# Mutating a minibinder against the molybdopterin synthase catalytic subunit

The N-terminal methionine of the bacterial molybdopterin synthase catalytic subunit was the landmark of this site. It began an exposed strand, with a glutamate-rich helix and an arginine-bearing loop nearby.

Target sequence: MFTVRIQAQDFDAAAEAAALARGRTDIGALVTFAGLCRAQDAPGGAPLIALTLEHYPGMAEEEIGRLIEQARARWPLIGATVIHRYGRMVPGDNIVLVVTASAHRAAAFEAAEFLMDWLKTSAPFWKMEERDEGSSWVAAKDEDDDAAERWN

Starting binder, 91 residues: SEALEVLEEIVEELKDDVKKVEIIYDKEKDELIIILKLYSGDTVRIRLRKDGTVPILRPGILNIFYPDDPLYIEDLKEVVEEVIEEVKANQ

A model of the two together, with the target as the first chain:
């Protein structure tokens, strides 16, 4: 089964990985990646107080669904779960989860990295950062764009 | 198709909730739409792609079931049951 969830609520990465594998004997590898909210992006910058993510309802589910179909066409995935949060998050909070399942580790690792590179650069979320010196809407960073390009 | 026969078996197991099944051909996407009309008066719509793939979209959730998966029937049935219960609860 392949699952996309777009939610405000927190998630339990270990529980999601276990749920994907439940009742199966054909999985030889599970890869789990959790993206967390960080206080500091670079030296010299004001620390982050909060991150707010907003999205257009329905759009993210379909776009990530197409991404999963691309990953399944490229790698022999048995299953995958992608969870992306929205709303206000503070440093240490979960933001995003990717779990991939395959018979062998190479497909699970490569697919997880492919999914995450896209999510960081192209996922349809608008972010607002709150810092001691104010708040602003922020575009994706150039280094994230470079990471996504390696899969082209 | 084999995927349609699987869905019919799942619906038969849910006959206490499902009053009528209608099947519509979506010519633009070359897909079937299976419409479950419930005794509650609610409806559930399930898309079936030509290759047997079933995407089920709900607010905030997308599940995709592939017919080459050994657990295709079991997983699809579980999610269809969830959708029916969610729709009934939202009356």
């Amino acid at each position: 089964m392949f699952t996309v969830r777009i939610q405000a609520q927190d998630f339990d990465a270990a529980a999601e990985a276990a749920a994907l594998a439940r009742g199966r004997t054909d999985i030889g590898a599970l890869v789990t990646f959790a993206g967390l909210c960080r206080a500091q992006d670079a030296p010299g910058g004001a620390p982050l107080i909060a991150l707010t993510l907003e999205h257009y309802p329905g759009m993210a589910e379909e776009e990530i669904g197409r991404l999963i179909e691309q990953a399944r066409a490229r790698w022999p995935l048995i299953g995958a779960t992608v969870i992306h949060r929205y709303g206000r998050m503070v440093p240490g909070d979960n933001i995003v989860l990717v779990v991939t399942a395959s018979a062998h580790r190479a497909a699970a690792f490569e697919a997880a990295e492919f999914l995450m590179d896209w999510l960081k650069t192209s996922a349809p979320f608008w972010k607002m950062e709150e810092r001691d010196e104010g708040s602003s809407w922020v575009a994706a960073k150039d280094e994230d764009d470079d990471a996504a390009e390696r899969w082209n | 198709s084999e995927a349609l026969e699987v869905l019919e078996e799942i619906v038969e197991e849910l006959k206490d909730d499902v009053k009528k099944v209608e099947i519509i051909y979506d010519k633009e996407k070359d897909e079937l739409i299976i419409i479950l009309k419930l005794y509650s008066g609610d409806t559930v719509r399930i898309r079936l792609r030509k290759d047997g793939t079933v995407p089920i979209l709900r607010p905030g959730i997308l599940n995709i079931f592939y017919p080459d998966d050994p657990l295709y029937i079991e997983d699809l049935k579980e999610v269809v049951e969830e959708v029916i219960e969610e729709v009934k609860a939202n009356q």

Binder G60, L62 and I64 formed backbone hydrogen bonds with target I6, V4 and F2, pairing the chains as in a β-sheet. Around them, binder R49, D68 and D69 made salt bridges with target E69, R72 and R24, respectively.

Nothing was tested at the bench; all structures and binding effects are model predictions. Each mutant was made from, and compared with, the best design so far.

## 1. D69->E

D69->E ranked far worse than the starting design. The aspartate had bridged to target R24 and hydrogen-bonded to the backbone of target M1. Glutamate keeps the charge, so its extra length may have been the problem, but the mutant could not be placed reliably on the target.

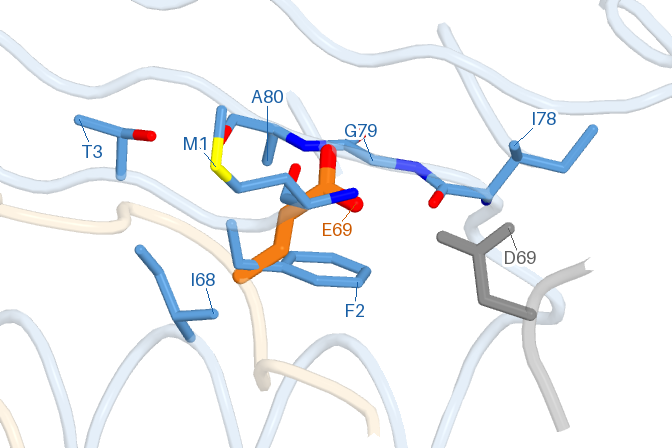
D69->E laid onto the earlier pose near target M1 and F2, with the old side chain gray, the new one orange and target residues blue. Only one of the repeated predictions is pictured each time, with dashes for its possible hydrogen bonds; a bond that most other predictions lack is treated as absent in the text.

## 2. Y66->Q/D69->E/V79->Y

Y66->Q/D69->E/V79->Y was predicted to diminish binding sharply. Binder Y66 had rested against target F2 and R72, while V79 only grazed target M1. No dependable complex emerged. D69->E was already damaging alone, so the other mutations could not be judged.

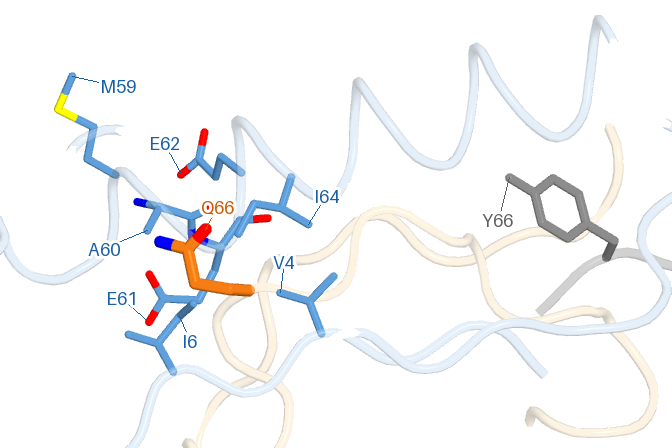
Y66->Q overlaid on the earlier pose, with target V4, I6, E61 and E62.

## 3. I61->F/N63->K/P70->N

With I61->F/N63->K/P70->N, the design ranked much worse. Binder I61 had leaned on target R5, N63 had contacted target M1 and hydrogen-bonded to T3, and P70 had skimmed target R24 and D26. Lysine may have been too long to replace asparagine's hydrogen bond, though the new arrangement was too uncertain to tell.

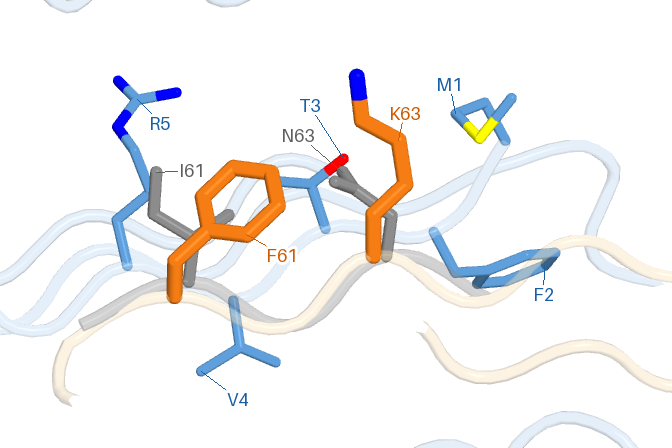
I61->F/N63->K beside target residues M1 through R5.

## 4. L62->G/I64->T/L71->A

Predicted binding fell steeply with L62->G/I64->T/L71->A, and no convincing docking remained. Binder L62 and I64 had paired with the target strand, with L62 also nestling against target V4 and E61, while L71 lay against target R24. Glycine removes a side chain and loosens a strand, a plausible but untested cause.

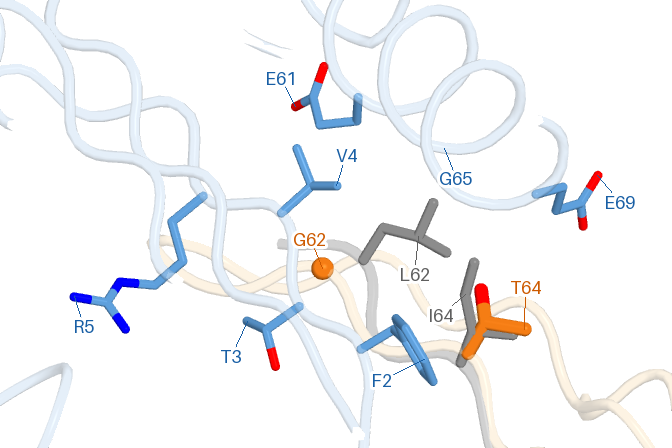
L62->G/I64->T superimposed on the earlier pose, near target F2, V4, E61 and G65.

## 5. G60->D/L71->D/I84->L

G60->D/L71->D/I84->L ranked worse. Binder D60 kept the backbone bond to target I6, but lost the one to target E61 and brought a like charge near it. Binder D71 traded packing for a salt bridge with target R24, and position 84 stayed off the interface. Elsewhere, binder R45 gained a bridge to target E62, and binder D75 settled against target M1. Repulsion at D60 may have outweighed these gains.

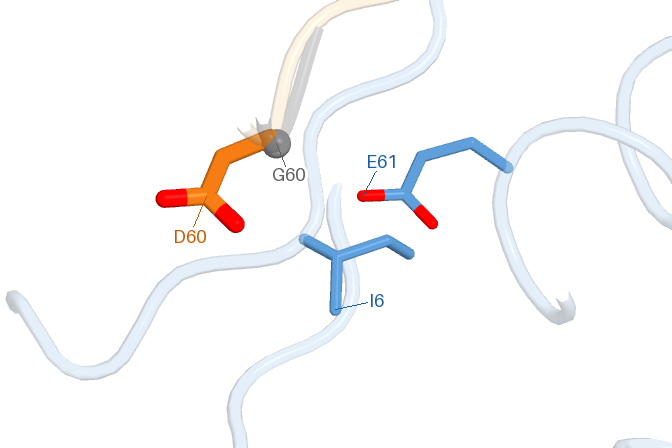
G60->D beside target I6 and E61.

## 6. L71->Q

L71->Q left predicted binding essentially unchanged and was not kept. Leucine had lain against target R24, whereas glutamine only brushed it, suggesting that this particular packing contributed little.

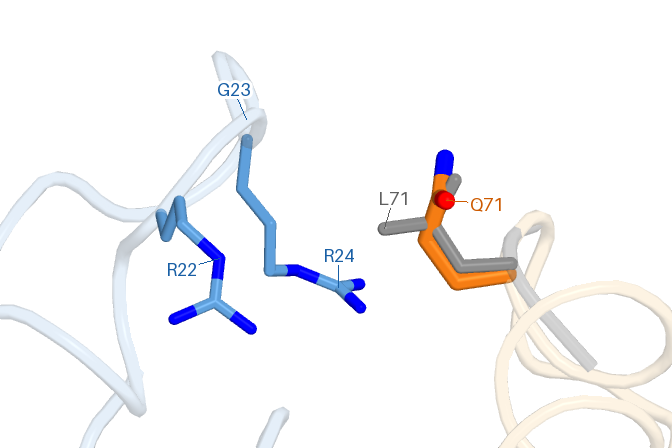
L71->Q beside target R22, G23 and R24.

## 7. L62->E/Y66->R/D75->P

L62->E/Y66->R/D75->P ranked far worse, without a trustworthy binding mode. Judging from the old contacts, binder E62 would have faced target E61 and binder R66 target R72, both like-charge pairs. Binder D75 had made only glancing contact with target M1 and R24, but proline could have distorted its helix. Any of these might have contributed.

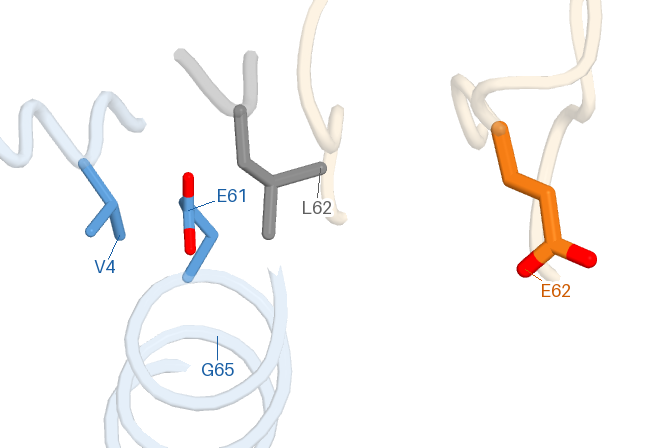
L62->E laid onto the earlier pose, with target V4, E61 and G65.

## 8. I64->E

On its own, I64->E was predicted to diminish binding greatly. The isoleucine had shared a backbone hydrogen bond with target F2, and the mutant's placement was unresolved. Glutamate can make that bond too, so the side chain presumably mattered, perhaps because hydrophobic, β-branched isoleucine steadied the strand.

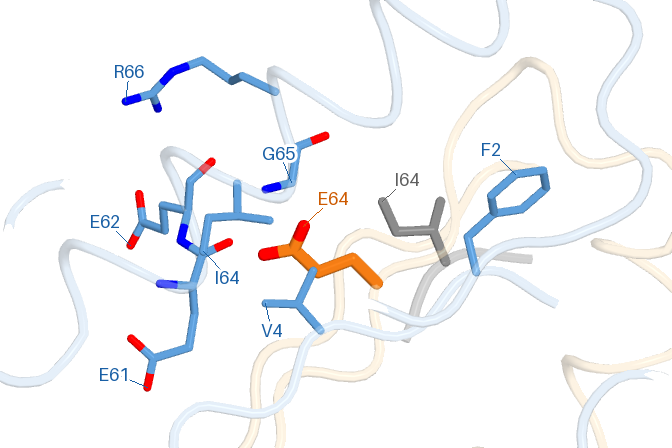
I64->E overlaid on the earlier pose, near target F2, V4, E61 and G65.

## 9. Y66->N

The Y66->N mutant ranked far worse and could not be docked with confidence. Tyrosine had offered a broad ring to target F2 and R72. Aromatic rings suit both phenylalanine and arginine's flat guanidinium group, and a small amide probably could not cover that surface.

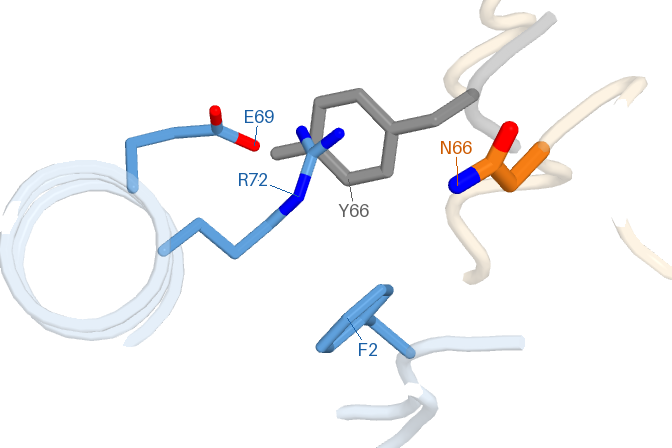
Y66->N beside target F2, E69 and R72.

## 10. Y66->D

Y66->D also caused a large predicted loss of binding, leaving the complex undefined. Aspartate could in principle pair with target R72, but charge apparently did not replace the ring's contact with that residue and target F2. The starting sequence remained the best design so far.

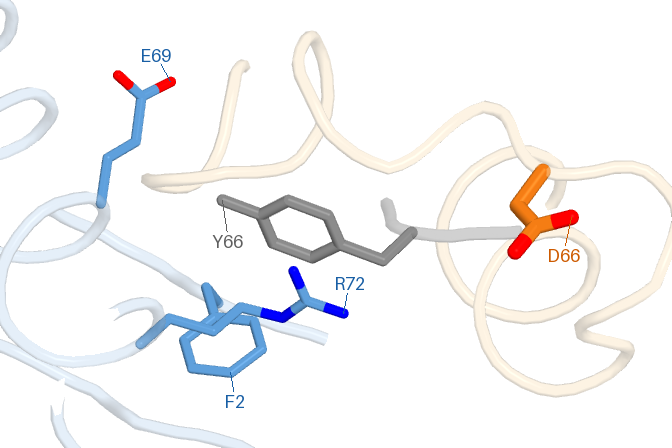
Y66->D superimposed on the earlier pose, with target F2, E69 and R72.

## 11. F65->M/L71->M/D75->E

F65->M/L71->M/D75->E was predicted to boost binding and became the best design so far. Binder M65 and M71 preserved their predecessors' packing against target M1 and R24, respectively. In the binder's second helix, D75 had hardly reached either residue. The longer E75 pressed against target M1, hydrogen-bonded to its backbone and formed a salt bridge with target R24. Binder V79 also closed onto M1. Glutamate's reach was the likeliest explanation, although no mutant isolated it.

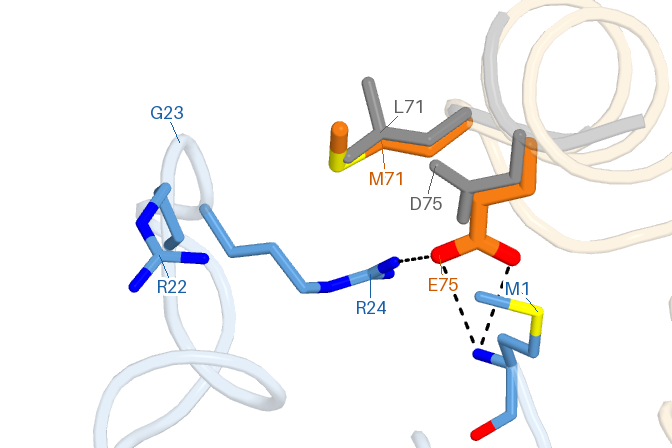
L71->M/D75->E beside target M1, R22, G23 and R24.

## 12. E28->I

Adding E28->I made the design rank better, and it was carried forward with the previous three mutations. Neither residue at this loop position held a lasting contact with the target. A salt bridge appeared between binder R45 and target E62, but the contacts did not explain how the mutation produced it, or the gain.

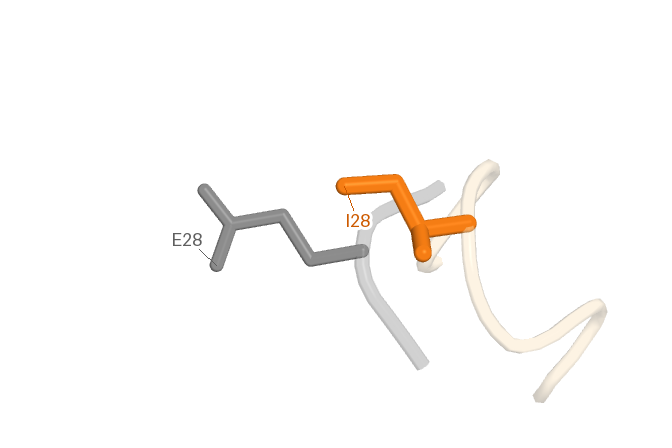
E28->I, with no target residue close enough to be drawn.

## 13. R45->K/M65->I/M71->D

R45->K/M65->I/M71->D ranked far worse than the best design so far. Binder K45 lost the bridge to target E62, and I65 lost contact with target M1. Binder D71 bridged to target R24 and binder I64 newly met target G65, but these apparently did not compensate. Lysine and isoleucine may have lacked the reach of arginine and methionine.

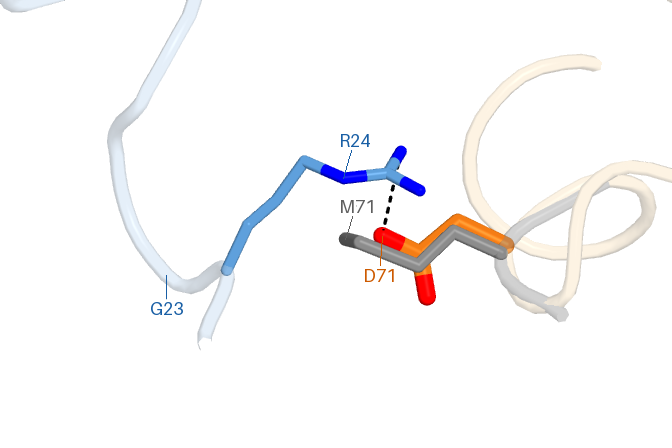
M71->D beside target G23 and R24.

## 14. Y66->L

Y66->L was predicted to diminish binding severely. Leucine still touched target F2 and R72, yet the salt bridges from binder D68 to target R72 and from binder R45 to target E62 disappeared. Hydrophobicity alone seemed insufficient; tyrosine's flat ring may also have held target R72 in place for its partner.

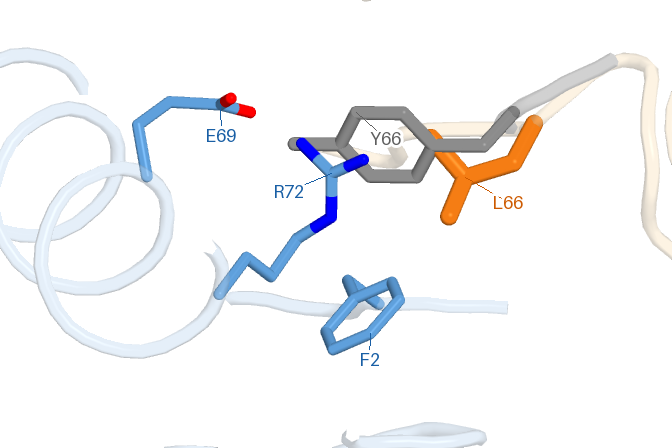
Y66->L beside target F2, E69 and R72.

## 15. G60->D/M71->W/E75->D

The combination G60->D/M71->W/E75->D ranked much worse and gave no credible complex. In the old geometry, binder D60 would have approached acidic target E61, tryptophan might have crowded target R24, and the shorter D75 would probably have surrendered its hold on target M1 and R24. Their effects could not be separated.

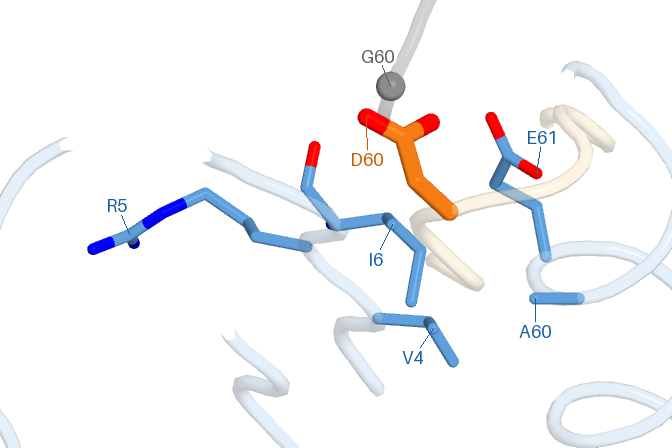
G60->D laid onto the earlier pose, near target V4, R5, I6 and E61.

## 16. G60->V

Predicted binding dropped heavily with G60->V, and the binder's position became uncertain. Glycine had made backbone hydrogen bonds to target I6 and E61. Since valine is uncharged, tight space or a backbone shape suited to glycine could explain this result, and perhaps those with aspartate too.

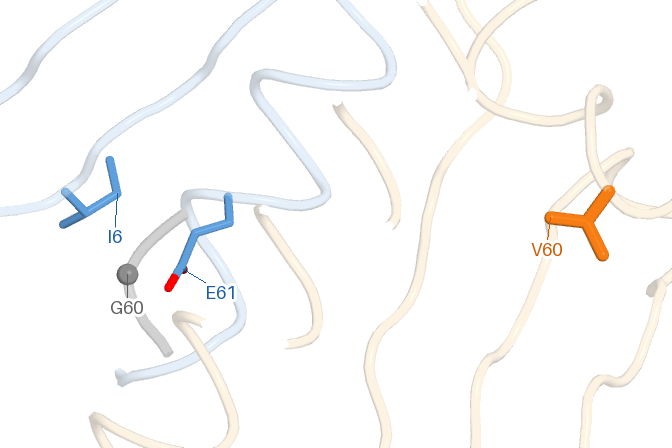
G60->V overlaid on the earlier pose, with target I6 and E61.

## What the predictions favored

The best design overall carried E28->I/F65->M/L71->M/D75->E. It ranked far better than the start, with a confidently predicted interface.

Final sequence: SEALEVLEEIVEELKDDVKKVEIIYDKIKDELIIILKLYSGDTVRIRLRKDGTVPILRPGILNIMYPDDPMYIEELKEVVEEVIEEVKANQ

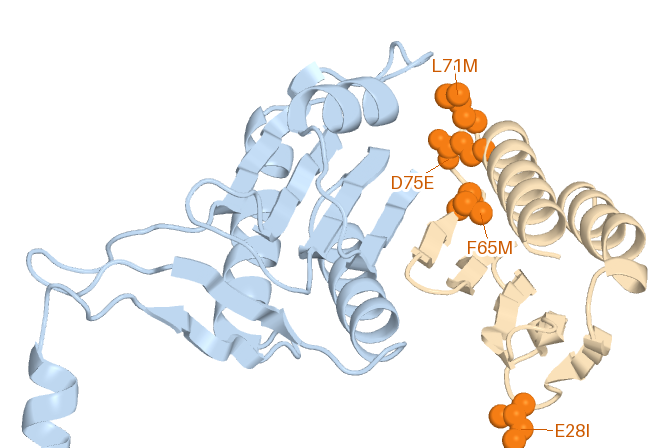
The final complex, with the target pale blue, the binder pale orange and side chains changed from the start as orange spheres.

The predictions favored a binder that paired with target F2, V4 and I6, using glycine at binder position 60 and hydrophobic residues at 62 and 64. Tyrosine at binder position 66 suited target F2 and R72 better than any replacement tried.

Target M1 was best surrounded by binder N63, M65, E75 and V79, and target R24 met by a short aspartate at binder position 69 and, probably, a longer glutamate at 75. Binder R45, R49 and D68 complemented the charges on the target helix. Binder position 71 tolerated glutamine, and isoleucine at 28 helped for unclear reasons.

The models argued against adding a side chain at binder position 60, putting a charge at 64, removing the ring at 66 or lengthening the acid at 69.